Designing a minibinder for ribosomal protein bS20

The target is small ribosomal subunit protein bS20 from Candidatus Uhrbacteria.

Target sequence: MPNLKNAKKALKQSVARASRNKIVEANIDSMRRQFRKLLEAGKHEDASKLVRDLGKTLDKAVTKNVLKLNTAARIKSRTAIRLAKSMVK

Starting binder: MKKNTREYIWRAILAYIEIIIKGSGSSTTTTTTSAMRSTLRALIKAAAKEDDDDDDLDDDLLRRRRRS

A model of the two together, with the target as the first chain:
């Protein structure tokens, strides 16, 4: 069953919501991957900047109801904790 | 009001991390550096405790793209 059927109207509205959510989730996931790479490389300054950008993106996602408040808070917290653990070592 | 404890913790963590990074070029005191490290460890511990209590937030992590 093809999920990529480019329907016109009704599917477009459903796909628009799902596509927006998917785009936001993909963006967040990409930032999380990059963040992990920066931590592995030991680039804490770059990771800190990325964490700030990720937090802004998560806040916007919560405002748009793409993410739940608790979900965004958990992602922000885990990311900040991981960076903090890397810096405290 | 009663739901943002985790947000306060991550904001505090980020603020301390920013100060540590910037402090390399500003006034640096031994007390500040040592106190910041201790505070950061306390925040990490507090955040881990919050994360342990909140295990039903995995809806997006498990990614239920069909029907939630």
């Amino acid at each position: 069953m093809p999920n990529l059927k480019n329907a016109k109207k009704a599917l477009k509205q459903s796909v628009a919501r799902a596509s927006r959510n998917k785009i936001v989730e993909a963006n967040i996931d990409s930032m999380r991957r990059q963040f992990r790479k920066l931590l592995e490389a030991g680039k804490h300054e770059d990771a800190s900047k990325l964490v700030r950008d990720l937090g802004k993106t998560l806040d916007k996602a919560v405002t748009k109801n793409v993410l739940k408040l608790n979900t965004a808070a958990r992602i922000k917290s885990r990311t900040a904790i991981r960076l903090a653990k890397s810096m405290v070592k | 009001m009663k739901k943002n404890t985790r947000e306060y913790i991550w904001r505090a963590i980020l603020a301390y991390i920013e100060i540590i990074i910037k402090g390399s070029g500003s006034s640096t005191t031994t007390t500040t550096t040592s106190a910041m490290r201790s505070t950061l460890r306390a925040l990490i511990k507090a955040a881990a405790k919050e994360d342990d209590d909140d295990d039903d937030l995995d809806d997006d992590l498990l990614r239920r793209r069909r029907r939630s």

All structures here are computed, so read every binding outcome as a prediction, not a measurement.

Problem. The first trial changes the binder's K to A at position 3, W to F at 10 and L to M at 14, all in helix 1. On the target, K3 touches L69, W10 meets K76 and S77, and L14 meets V51 and A80. Is there any binding benefit?

Solution. Yes, a predicted benefit, and this becomes the parent sequence, the design that trials build on until one beats it. A3 keeps target L69, F10 adds A80, and M14 retains V51. A smaller ring may sit more comfortably against the target helix, though no replacement is tested alone.

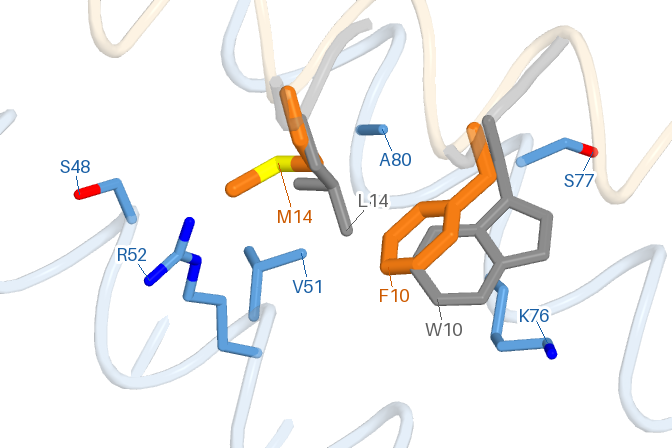
W to F at 10 and L to M at 14 near target V51, K76 and A80, with old side chains gray, new ones orange and target residues blue. These views use one predicted model apiece and draw its polar contacts as dashes; the description keeps to bonds found in a majority of the models.

Problem. Next come R to Y at position 6, I to L at 13, I to V at 17 and A to E at 48. R6 lies against target A73 and R74, I13 against A80 and I81, and I17 against L83, A84 and M87. A48, in helix 2, has no stable partner. Does this weaken or strengthen binding?

Solution. It strengthens predicted binding, and all four are kept. Y6 hydrogen-bonds to target R74 and reaches S77, while E48 touches I81 and forms a salt bridge with K85. L13 and V17 preserve the earlier contacts. Removing repulsion between arginines and adding a charge pair may both help.

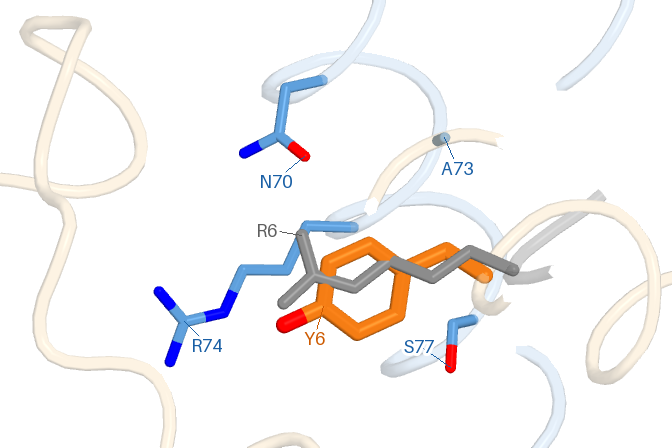
R to Y at 6 beside target A73, R74 and S77.

Problem. Suppose we introduce Y to H at position 6, I to V at 21 and R to E at 41. Y6 hydrogen-bonds to target R74, I21 touches H44, E45 and M87, and R41 bonds to the backbone of V88. What would happen to binding?

Solution. It is predicted to weaken, so the parent sequence stays. H6 bonds to target S77 instead of R74, V21 loses H44, and E41 touches V88 without the hydrogen bond. The shorter side chains may lack the necessary reach.

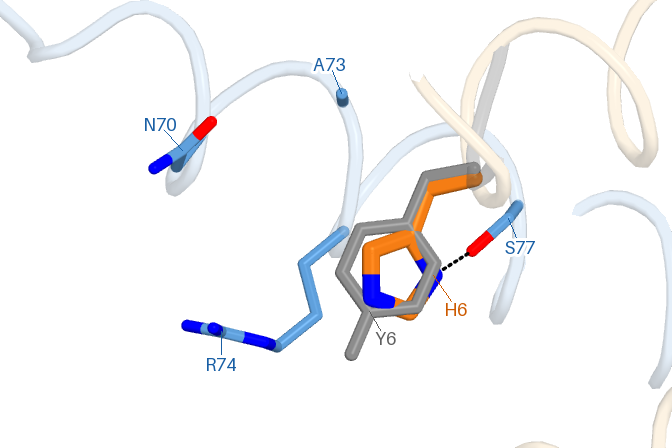
Y to H at 6 beside target R74 and S77.

Problem. Take K to Y at position 2, D to Q at 51 and L to E at 62. K2 grazes target N70, D51 in helix 2 forms salt bridges with target R74 and R78, and L62 in the following loop rests on target T71 and R74. True or false: these replacements favor binding.

Solution. False; they are predicted to disfavor it and are dropped. Y2 still only grazes target N70, Q51 loses both salt bridges, and E62 has no lasting contact. Binder D54 and D56 also lose their backbone hydrogen bonds with target R74, suggesting a loosened loop.

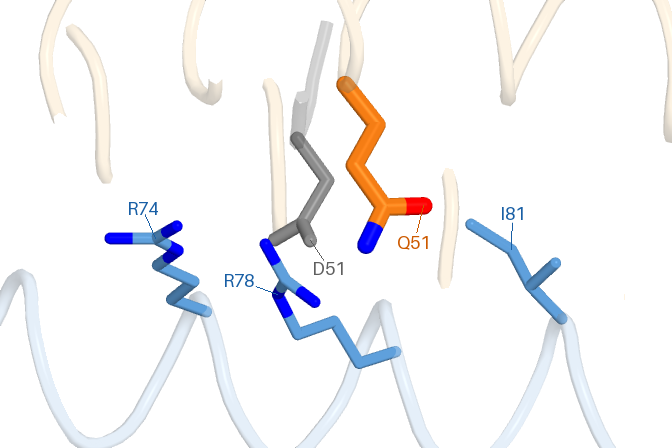
D to Q at 51 near target R74, R78 and I81.

Problem. This trial makes E to K at position 7, L to I at 40 and D to P at 58. E7 pairs with target K76 but sits near the target's negative D59. L40 covers target A84 and V88, and D58 touches K68. Does this compromise binding?

Solution. Yes, in the prediction, so nothing is kept. K7 and P58 lose their partners, while I40 retains both of its own. The salt bridge to target K76 may be worth more than relief from the neighboring like charge.

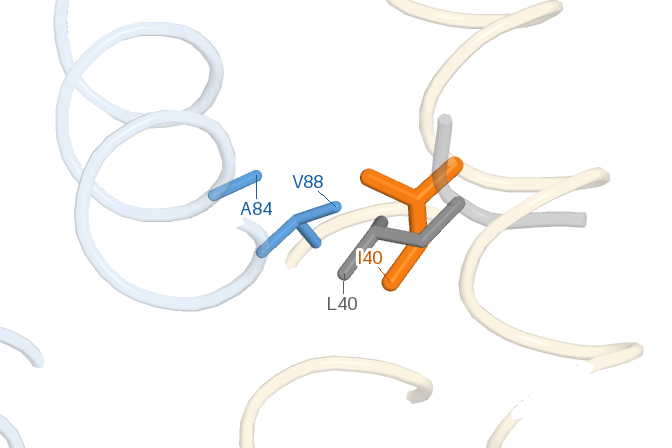
L to I at 40 beside target A84 and V88.

Problem. Consider I to M at position 9, M to E at 14, R to T at 41 and L to N at 62. I9 brushes target S77, and M14 now sits among target S48, V51, A80 and L83. R41 holds target V88, and L62 meets T71 and R74. Is there any binding benefit?

Solution. None. The set is a large predicted liability and is discarded. The binder cannot be placed reliably, so there are no new contacts to read. A charge at position 14, in largely nonpolar surroundings, is one plausible cause.

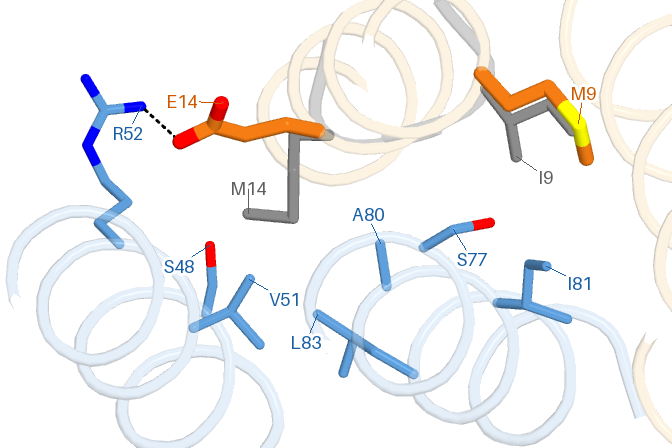
M to E at 14 and I to M at 9 near target V51, S77, A80 and L83.

Problem. Now try A to V at position 3, E to H at 7, D to E at 54 and D to N at 56. A3 has a backbone hydrogen bond with target N70, and E7 pairs with K76. Loop residues D54 and D56 both engage target R74. Does this weaken or strengthen binding?

Solution. It weakens modelled binding, and the parent sequence stands. V3 touches target N70 without the bond, H7 trades its salt bridge for contact with A73, and N56 disengages. E54 still pairs with target R74, but the lost polar links probably add up.

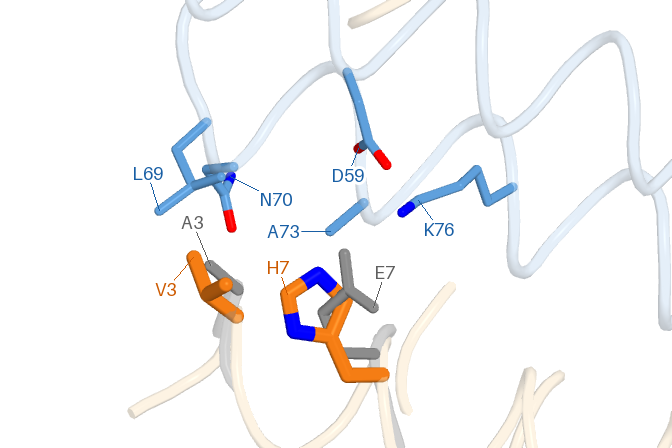
A to V at 3 and E to H at 7 near target N70, A73 and K76.

Problem. Suppose the binder takes I to F at position 9, R to N at 66 and R to H at 67. I9 only skims target S77, and the two tail arginines have no regular partner. What would happen to binding?

Solution. It is expected to improve, and all three carry forward. F9 still skims target S77, and N66 and H67 remain free, so contacts do not explain the gain. Carrying less positive charge might suit this lysine- and arginine-rich target.

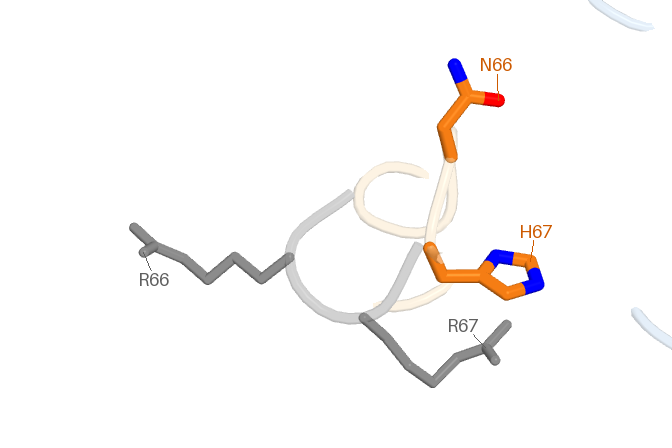
R to N at 66 and R to H at 67, with the old binder laid onto the new pose and no target residue near enough to draw.

Problem. The next replacements are V to T at position 17 and E to L at 50. V17 contacts target L83, A84 and M87, while E50, in helix 2, has no consistent partner. True or false: this pair favors binding.

Solution. True, as predicted, and both join the parent sequence. T17 keeps only target L83, L50 stays unengaged, and binder R37 gains contact with target V88. Threonine is about valine's size but more polar; the contacts offer no clear reason for the improvement.

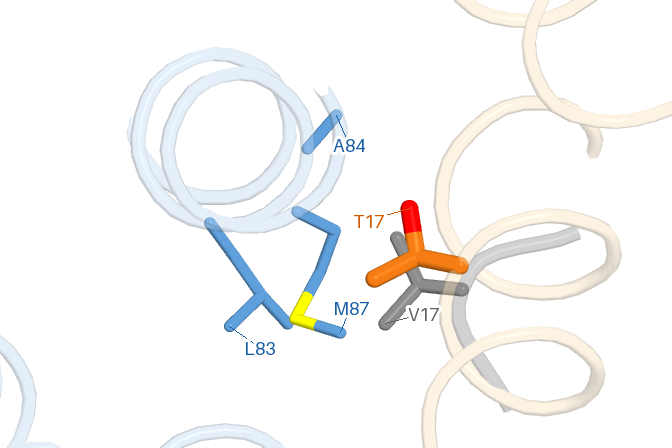
V to T at 17 near target L83, A84 and M87.

Problem. Here we have F to W at position 10, L to M at 40 and E to K at 48. F10 now nestles against target V51, K76 and A80, L40 covers A84 and V88, and E48 pairs with K85. Does this compromise binding?

Solution. Yes, predicted binding suffers, and the set is rejected. W10 gains target G55 but loses A80, M40 keeps the same neighbors, and K48 merely brushes I81. Reversing the charge opposite target K85 is a likely cost, and the larger ring may fit less well.

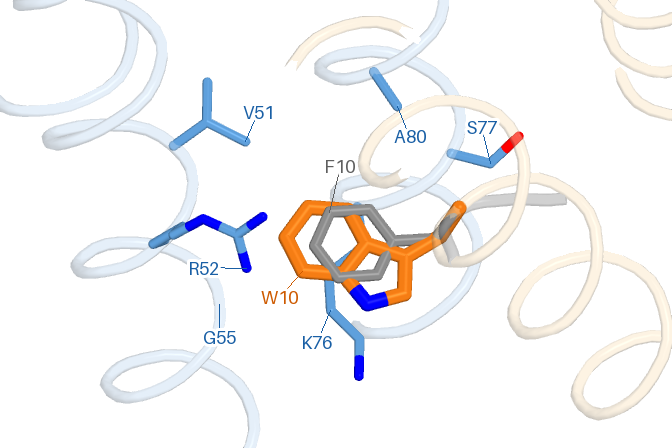
F to W at 10 among target V51, G55, K76 and A80.

Problem. This trial combines A to K at position 3, L to I at 13, T to I at 17 and R to L at 37. On the target, A3 engages L69 and N70, L13 touches A80 and I81, T17 meets L83, and R37 bonds to the backbone of M87. Is there any binding benefit?

Solution. None. It is a predicted liability and is not kept. K3 loses the bond with target N70, I13 loses I81, and L37 loses the bond to M87. I17 regains target A84 and M87, apparently without making up the difference.

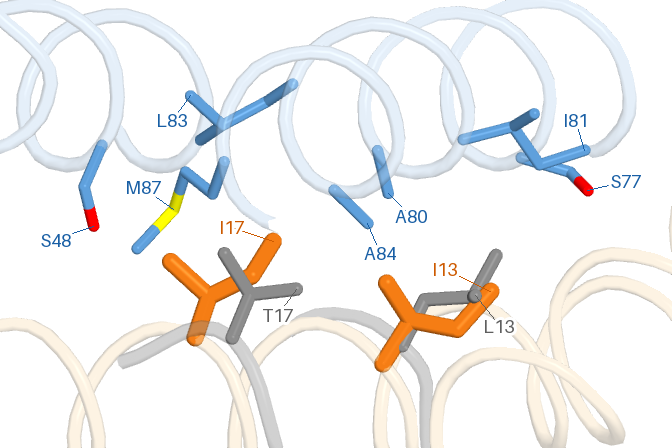
T to I at 17 and L to I at 13 along target A80, I81, L83, A84 and M87.

Problem. Consider E to Y at position 7, I to F at 21 and D to F at 56. E7 pairs with target K76, I21 fits against H44, E45 and M87, and D56 has a backbone hydrogen bond with R74. Does this weaken or strengthen binding?

Solution. It greatly weakens predicted binding, leaving the parent sequence unchanged. No dependable arrangement of the complex emerges, so the cause is uncertain. The rings may crowd the interface, and two acids near positive target residues are gone.

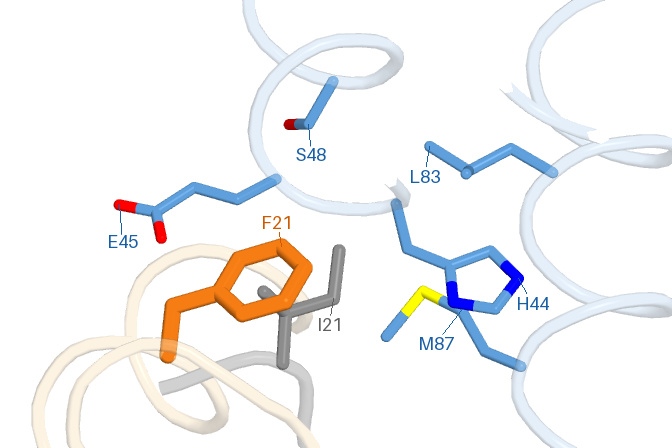
I to F at 21 near target H44, E45 and M87.

Problem. Suppose we make L to I at position 40, D to E at 54 and L to M at 61. L40 touches target A84 and V88, and D54 holds R74 by a salt bridge and a backbone hydrogen bond. L61, in the loop, lies against target I28, L67 and I75. What would happen to binding?

Solution. It is expected to weaken, so none is retained. I40 keeps its partners, and M61 adds target E25. E54 keeps the salt bridge and bonds to target N70, but both it and binder D56 lose their backbone bonds with R74. The loop may depend on aspartate's shorter length as well as its charge.

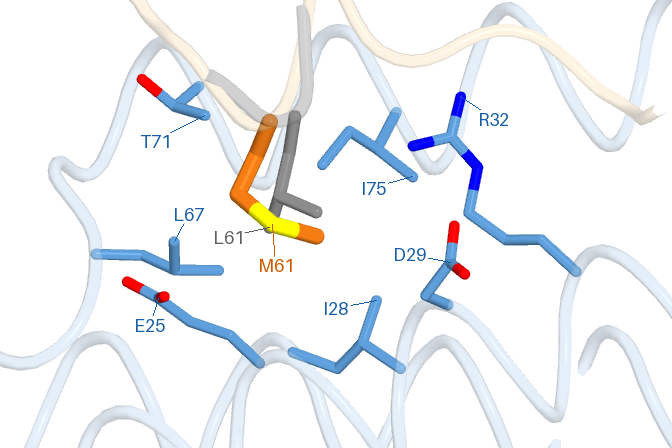
L to M at 61 among target E25, I28, L67 and I75.

Problem. Take G to R at position 25 and D to P at 54. G25, in helix 1, makes no persistent contact, while D54 grips target R74. True or false: this pair favors binding.

Solution. False; it is predicted to disfavor binding strongly and is dropped. R25 gains a salt bridge with target E45, but P54 disengages and binder L61 loses its backbone bond with target R32. Proline removes the charge and restricts the backbone, which may unsettle the loop.

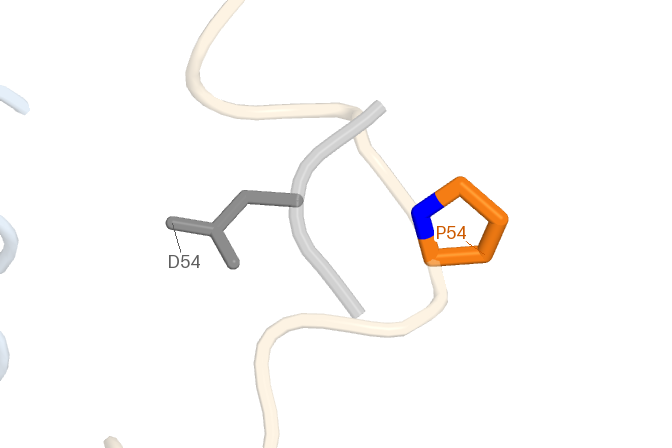
D to P at 54, with the old binder overlaid on the new pose and no target residue close enough to show.

Problem. Now come F to L at position 10, E to D at 18, D to N at 56 and L to I at 57. F10 touches target V51, K76 and A80, and E18 bonds to target S48 and pairs with R52. D56 bonds with target R74, which L57 just brushes. Does this compromise binding?

Solution. Yes, severely in the prediction, so the parent sequence holds. L10 keeps only target K76, D18 scarcely reaches R52, and N56 lets go, while I57 changes little. The smaller side chains at 10 and 18 probably fail to span the gap to the target.

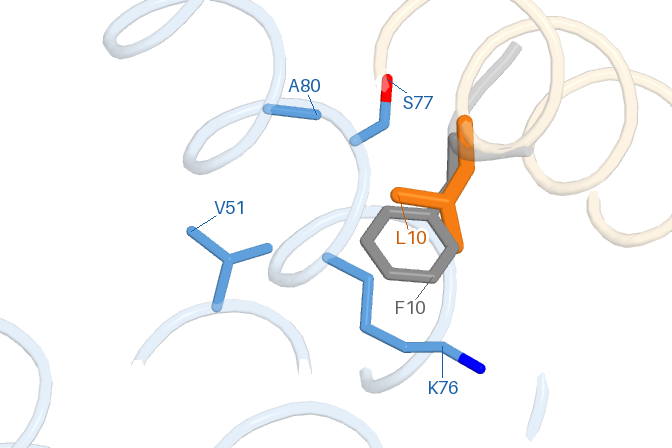
F to L at 10 near target V51, K76 and A80.

Problem. Try I to T at position 21, I to Y at 44 and D to Y at 51. I21 meets target H44, E45 and M87, I44 rests on A84 and K85, and D51 bridges R74 and R78. Is there any binding benefit?

Solution. None. This is a major predicted liability and is set aside. T21 loses target E45, while Y44 adds V88. Y51 bonds to target S77 and touches R78 and I81, but forfeits both salt bridges. Extra aromatic contact seems a poor substitute for an acid between two arginines.

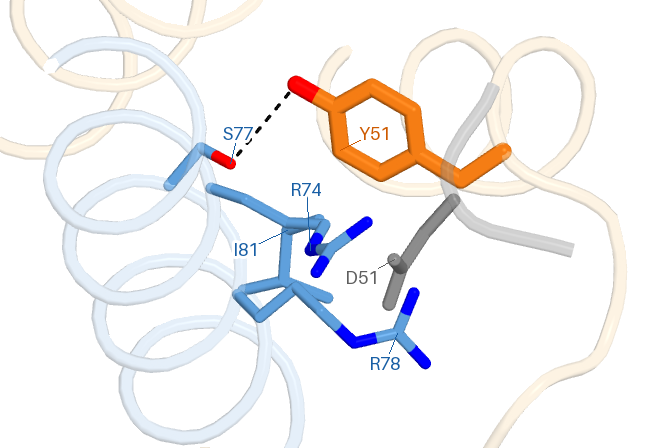
D to Y at 51 beside target R74, S77, R78 and I81.

Problem. This trial makes A to Q at position 3, R to Y at 41, L to M at 57 and L to Q at 62. On the target, A3 engages L69 and N70, R41 bonds to V88, L57 grazes R74, and L62 contacts T71, R74 and R78. Does this weaken or strengthen binding?

Solution. It sharply weakens computed binding and is not adopted. Q3 keeps only target L69, Y41 and Q62 hardly reach V88 and R78, and M57 is unengaged. Binder D54 also loses its salt bridge with target R74. Several separate attachment points appear to loosen together.

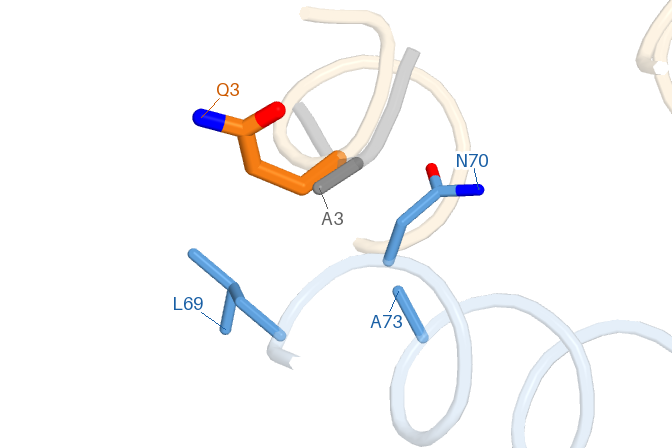
A to Q at 3 near target L69, N70 and A73.

The best design comes from the ninth trial and carries the replacements of the first, second, eighth and ninth. It is predicted to bind far better than the starting binder, with a confidently modelled interface.

Final binder: MKANTYEYFFRALMAYTEIIIKGSGSSTTTTTTSAMRSTLRALIKAAEKLDDDDDDLDDDLLRRRNHS

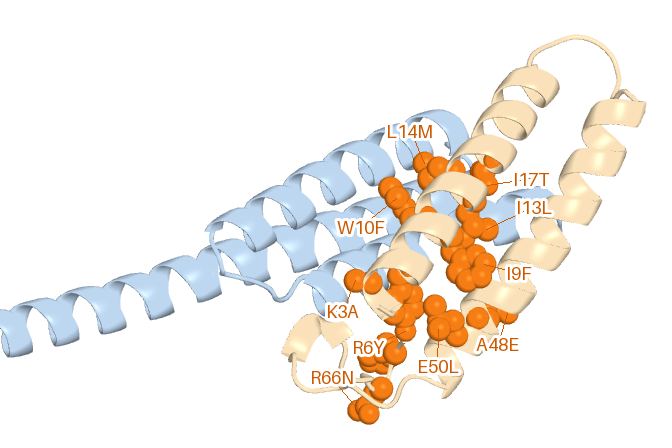
The final complex, with the target pale blue, the binder pale orange and side chains that differ from the start as orange spheres.

Because replacements come in groups, preferences at single positions are inferences. In binder helix 1, the predictions favor a small residue at 3, tyrosine at 6 against target R74, and phenylalanine at 10 over tryptophan or leucine. Nonpolar L13, M14 and I21 cover the target surface around V51, A80 and M87, with compact T17 alongside. Glutamates at 7 and 18 reach target K76 and R52.

In helix 2, they favor arginines at 37 and 41 for the backbone of target M87 and V88, aliphatic residues at 40 and 44 over target A84, and an acid at 48 facing target K85. Further along, aspartates at 51, 54 and 56 gather around target R74, with D51 also reaching R78, and leucines at 61 and 62 hold the loop against the target. The predictions argue against neutralizing or reversing these acids, putting a charge at 14, making 62 polar, or placing proline in the contacting loop.